# Side-chain edits in a minibinder against an Actinomycetota STAS/SEC14 domain-containing protein

The starting design, a 70-residue minibinder, laid its first helix across a largely helical face of the target, a STAS/SEC14 domain-containing protein from Actinomycetota. All structures and binding verdicts came from computation, not measurement.

Target: MRCEWLEENGLRFLCVDYRGGLSKDEMLTLLEQQVGEVEAAGHGARVLILVDPNDRPHPDFLDAVKHAYRERMDPAGAKVAFVGVSGIGRSVVRGLQLMAGGLGALAFPARDKALEYLAR

Starting design: MELSEERSRILVEFLKIFAKDFSREKMLELLRGFTKEELRAVLRKMREDPKLEEELGVTEEEVEEIYRRK

The binder's Ile10, Phe14, Ile17, Phe18 and Phe22 covered a nonpolar stretch including the target's Leu62, Ile88, Val92, Leu96 and Met99. Acidic binder residues paired with the target's Arg56, Lys66, Arg70, Arg90 and Arg94. Each variant was made from, and compared with, the best design so far, called the template. Edited positions always belong to the binder.

## p.Arg7Ala + p.Lys26Glu

Arg7, in helix 1, rested on the target's Ile88, while Lys26, in helix 2, grazed its Leu98. The pair was predicted to be neutral and was not kept. Both replacements made only marginal contact, suggesting that neither original side chain was essential.

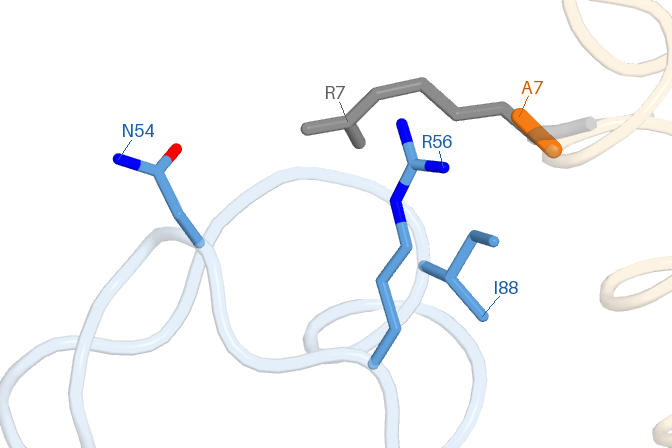
p.Arg7Ala near target Asn54, Arg56 and Ile88, with the old side chain gray, the new one orange and target residues blue. The close-ups each come from a single predicted structure, whose polar contacts are dashed; the text follows the consensus of the predictions, so the two can differ.

## p.Arg7Gln + p.Phe22Tyr

Arg7 lay against the target's Ile88, and the loop residue Phe22 against its Leu98 and Met99. Predicted affinity fell, and the template stood. No reliable pose emerged. A hydroxyl may suit that nonpolar patch poorly, but the edits were not separated.

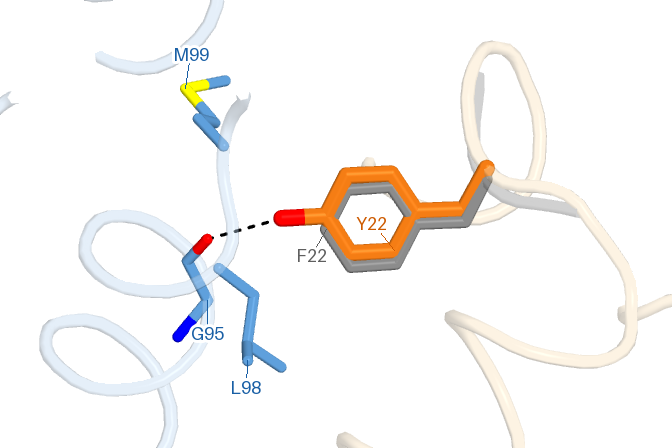
p.Phe22Tyr with target Gly95, Leu98 and Met99.

## p.Ile10Met + p.Asp21Arg

In helix 1, Ile10 touched the target's Arg56 and Ile88, and Asp21 formed salt bridges with its Lys66 and Arg70. This much poorer predicted binder was discarded. Its placement was uncertain, although repulsion between Arg21 and those basic target residues was a plausible cause.

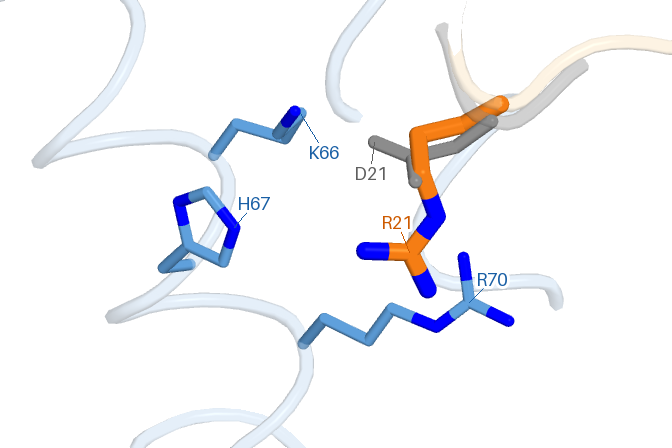
p.Asp21Arg with target Lys66, His67 and Arg70.

## p.Ile17Phe + p.Glu38Ala

Ile17 nestled among the target's Pro59, Leu62, Asp63 and Lys66; Glu38, in helix 3, bonded to its Arg90 and Ser91. The predicted effect was strongly negative, so both edits were dropped. No dependable pose was found. The ring may have crowded the site of Ile17, though its share of the loss was unknown.

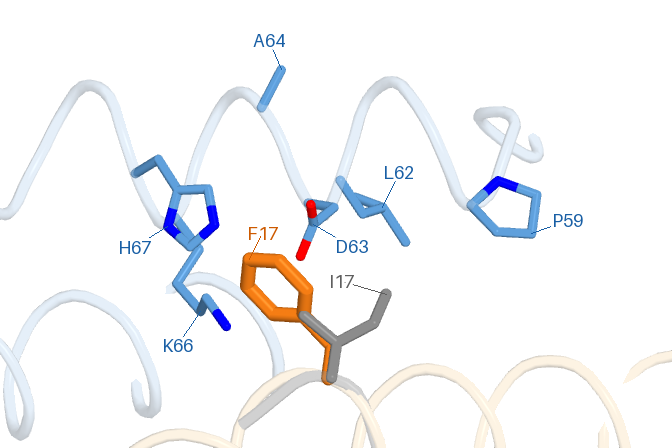
p.Ile17Phe, overlaid on the template's pose, with target Pro59, Leu62, Asp63 and Lys66.

## p.Phe18Tyr

Phe18, in helix 1, sat against the target's Lys66, Gly95, Leu96 and Met99. The edit was predicted to be deleterious and was rejected. The complex could not be modelled confidently, but the added hydroxyl probably lacked room or a polar partner.

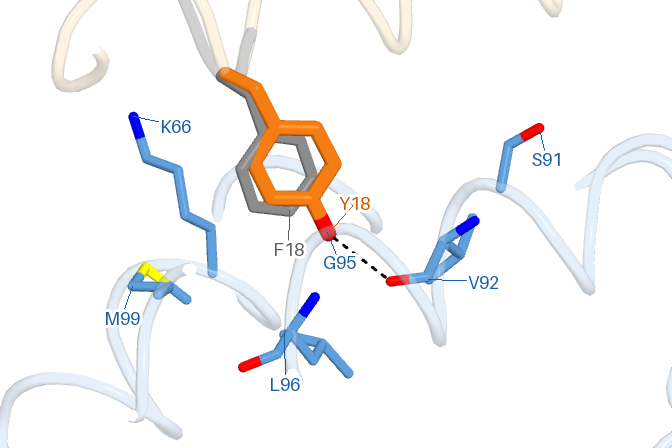
p.Phe18Tyr with target Lys66, Gly95, Leu96 and Met99.

## p.Ile10Tyr

Ile10 contacted the target's Arg56 and Ile88. Predicted affinity rose sharply, and this variant became the template. Tyr10 kept those partners, reached the target's Pro57 and Leu62, and hydrogen-bonded to the Pro57 backbone. Better filling of this site probably helped, even as the binder's Glu38 lost its bonds to target Arg90 and Ser91.

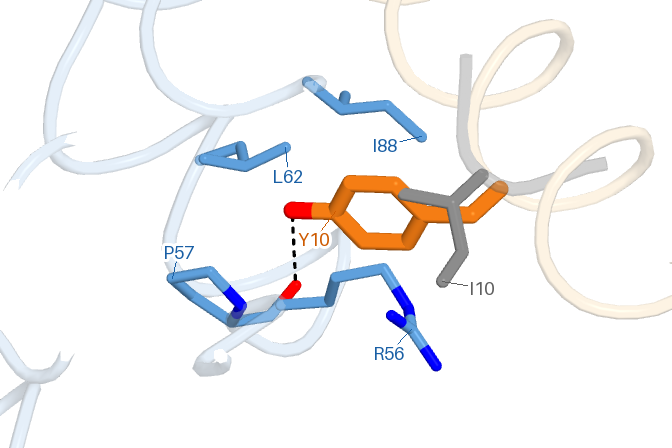
p.Ile10Tyr with target Arg56, Pro57, Leu62 and Ile88.

## p.Phe14Met + p.Lys20Glu

Phe14 covered the target's Leu62, Ser91 and Val92, while Lys20, also in helix 1, skimmed its Asp63 and Lys66. The result was a better predicted binder, and both edits were carried forward. Met14 retained Leu62 and Ser91 as partners. Glu20 formed a salt bridge with Lys66, despite lying near the acidic Asp63. Either that pairing or methionine's flexibility could have supplied the gain.

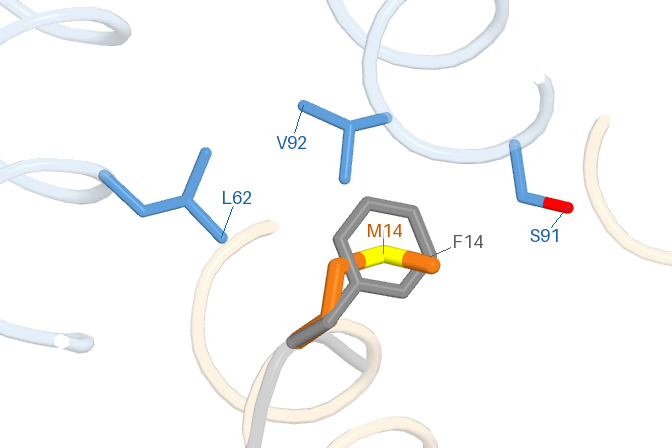
p.Phe14Met with target Leu62, Ser91 and Val92.

## p.Glu55Lys

Glu55, in helix 4, had no lasting contact with the target. Predicted affinity was essentially unchanged, as was the template. Lys55 also stayed clear, presumably too distant for the charge reversal to matter.

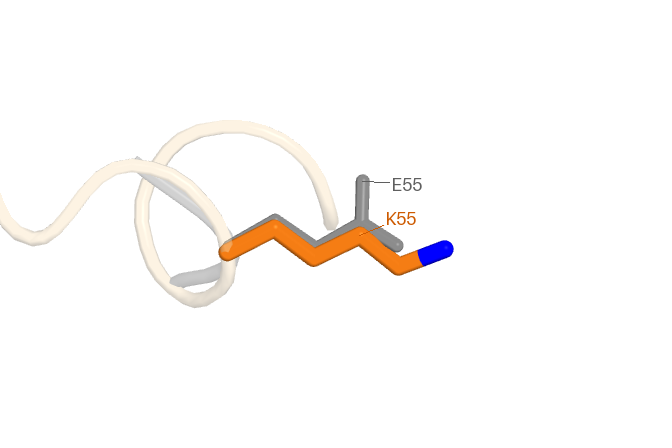
p.Glu55Lys, with no target residue close enough to draw.

## p.Glu29Ala

Glu29, in helix 2, made a salt bridge and a backbone hydrogen bond with the target's Arg94 and leaned on its Leu98. The predicted effect was negligible, and the edit was not adopted. Ala29 lost only the salt bridge, which therefore seemed to contribute little.

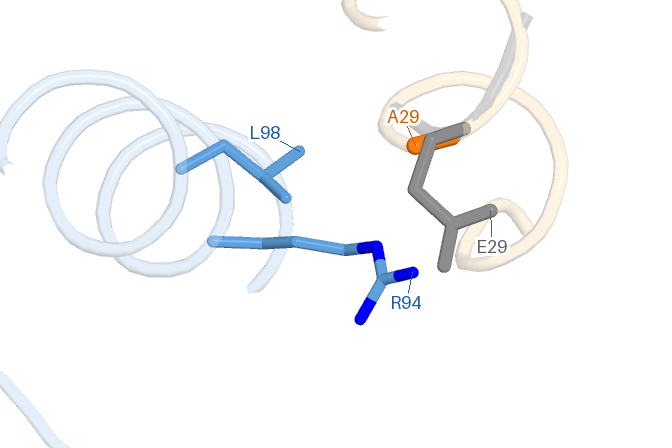
p.Glu29Ala with target Arg94 and Leu98.

## p.Glu38Met

In this template, Glu38 was again hydrogen-bonded to the target's Ser91. The edit was predicted to be beneficial and joined the template. Met38 only brushed Ser91, so the contacts did not explain the gain. Removing a charge near the target's nonpolar Ile88 was one possible reason.

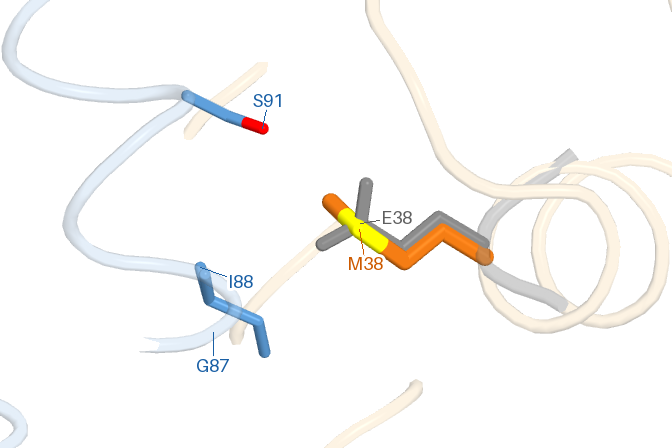
p.Glu38Met with target Gly87, Ile88 and Ser91.

## p.Phe22Tyr + p.Glu29Asp

Phe22 lay over the target's Gly95, Leu98 and Met99, and Glu29 engaged its Arg94 and Leu98. Predicted affinity fell steeply, and neither edit was retained. Tyr22 hydrogen-bonded to the backbone of Gly95 and Met99, while Asp29 lacked the salt bridge. Because alanine had been tolerated at position 29 and both Tyr22 variants had suffered, the tyrosine was the likelier cause, despite its new bonds.

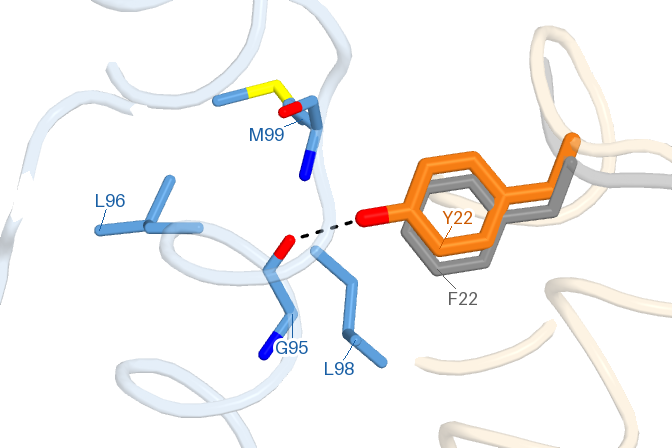
p.Phe22Tyr with target Gly95, Leu96, Leu98 and Met99.

## p.Glu6Gln

Glu6, early in helix 1, formed a salt bridge with the target's Arg56. The amide was predicted to be neutral, leaving the template in place. Gln6 scarcely reached Arg56, suggesting another dispensable ion pair at the rim.

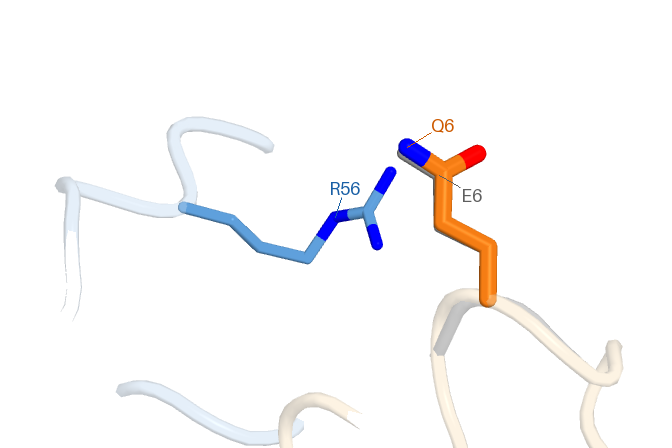
p.Glu6Gln with target Arg56.

## p.Arg7Glu + p.Tyr10Trp

Arg7 now pressed against the target's like-charged Arg56. Tyr10 touched target Arg56, Pro57, Pro59 and Ile88 and bonded to the Pro57 backbone. The predicted effect was positive, and the pair entered the template. Glu7 rested on Arg56 and Ile88. Trp10 kept the hydrogen bond, left Pro59 and extended to the target's Leu62, Gly89 and Val92. Relieved repulsion, broader packing or both may have been responsible.

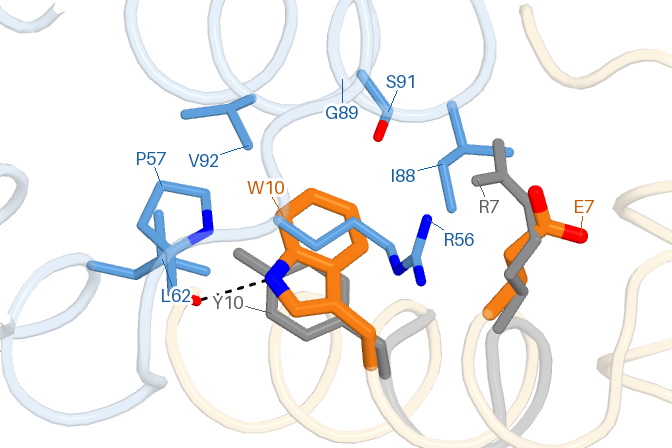
p.Arg7Glu + p.Tyr10Trp with target Arg56, Pro57, Leu62, Ile88, Gly89 and Val92.

## p.Ile17Arg + p.Asp21Glu

Ile17 still occupied its site among the target's Pro59, Leu62, Asp63 and Lys66, and Asp21 paired with its Lys66 and Arg70. The variant was a far poorer predicted binder and was set aside. Glu21 preserved the salt bridges. Arg17 gained its own with target Asp60 and Asp63 but left Leu62, and the binder's Met14 and Phe18 also lost contacts. The new ion pairs apparently could not replace nonpolar packing.

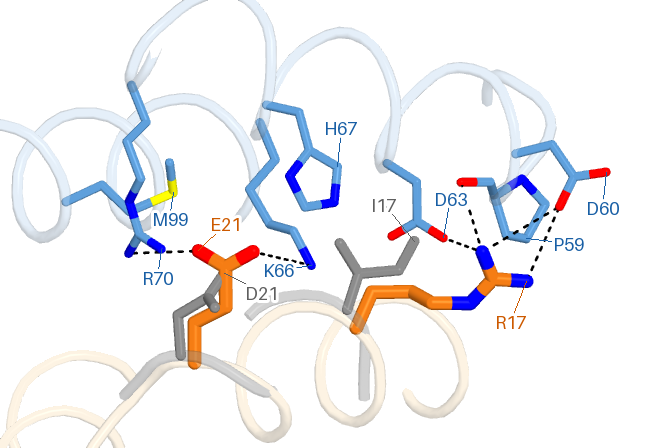
p.Ile17Arg + p.Asp21Glu with target Pro59, Asp60, Asp63, Lys66 and Arg70.

## p.Trp10Leu + p.Glu29Gln

Trp10 spanned the target's Arg56, Pro57, Leu62, Ile88, Gly89 and Val92, while Glu29 met its Arg94 and Leu98. Predicted affinity held about level, so the template remained. Gln29 kept only Leu98. Leu10 touched Arg56, Pro59 and Ile88 without the backbone hydrogen bond, and the binder's Leu11 regained Ile88. Such repacking may have compensated; neither the ring nor its bond appeared indispensable here.

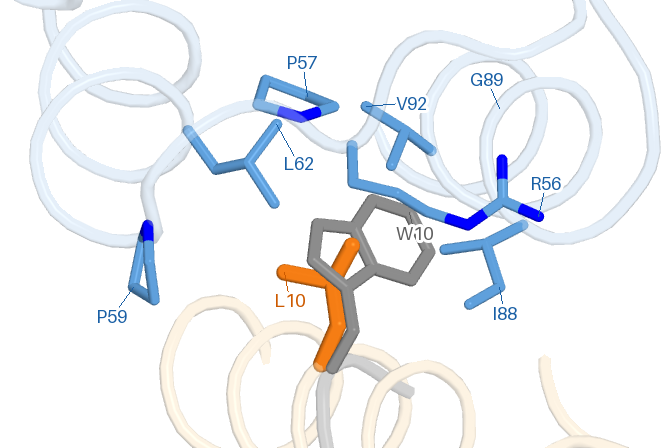
p.Trp10Leu with target Arg56, Pro57, Pro59, Leu62, Ile88 and Val92.

## p.Ile17Tyr + p.Lys26His

Ile17 fitted against the target's Pro59, Leu62, Asp63 and Lys66, and Lys26 hydrogen-bonded to its Leu98 backbone. The pair was predicted to be severely deleterious and was not kept. No trustworthy pose resulted. Crowding at position 17 would fit the earlier phenylalanine and arginine variants, although His26 may have contributed.

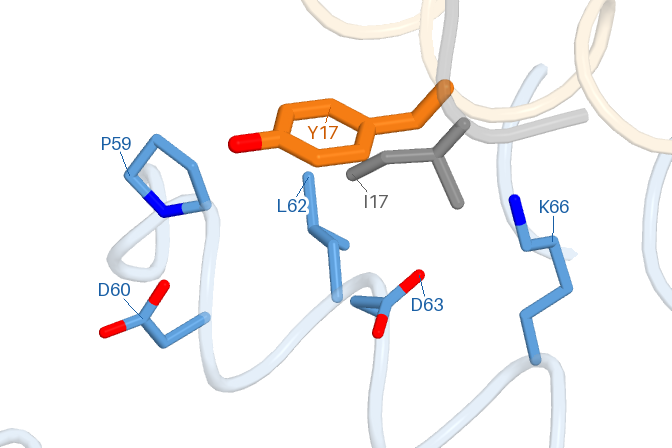
p.Ile17Tyr with target Pro59, Leu62, Asp63 and Lys66.

## The resulting design

The best design carried p.Arg7Glu + p.Ile10Trp + p.Phe14Met + p.Lys20Glu + p.Glu38Met. It was a far better predicted binder than the start, with a confidently modelled interface.

Final design: MELSEEESRWLVEMLKIFAEDFSREKMLELLRGFTKEMLRAVLRKMREDPKLEEELGVTEEEVEEIYRRK

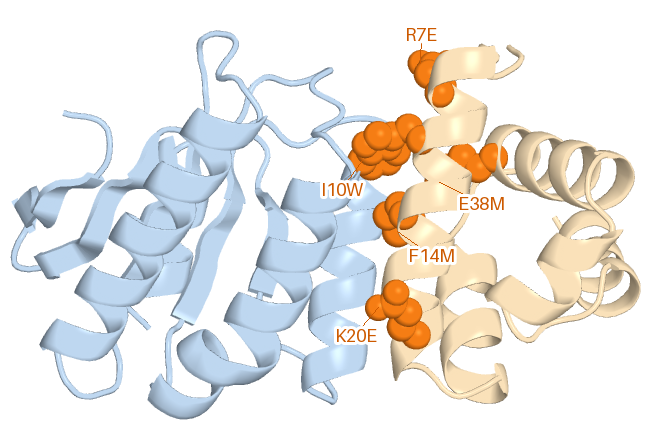
The final complex, with the target pale blue, the binder pale orange and side chains differing from the start as orange spheres.

## What the predictions favored

The predictions favored a nonpolar core at binder positions 10, 14, 17, 18 and 22. Position 10, facing target Arg56, Pro57 and Ile88, gave the largest gain with tyrosine and ended as tryptophan, although leucine was tolerated in a later paired variant. Methionine served at 14, against target Leu62 and Ser91. Compact isoleucine was preferred at 17, and phenylalanine at 18 and 22, along the target's Gly95 to Met99 stretch.

Around this core, the models favored acidic residues at binder positions 20 and 21, facing target Lys66 and Arg70, and at 7, beside Arg56, though none was tested alone. Methionine outperformed glutamate at 38. The salt bridges from positions 6 and 29 appeared optional.

The changes to avoid were tyrosine at 18 and, on evidence from paired edits only, tyrosine at 22, aromatic residues or arginine at 17, and arginine at 21. Extra polar bonds did not ensure a predicted gain where the nonpolar core was altered.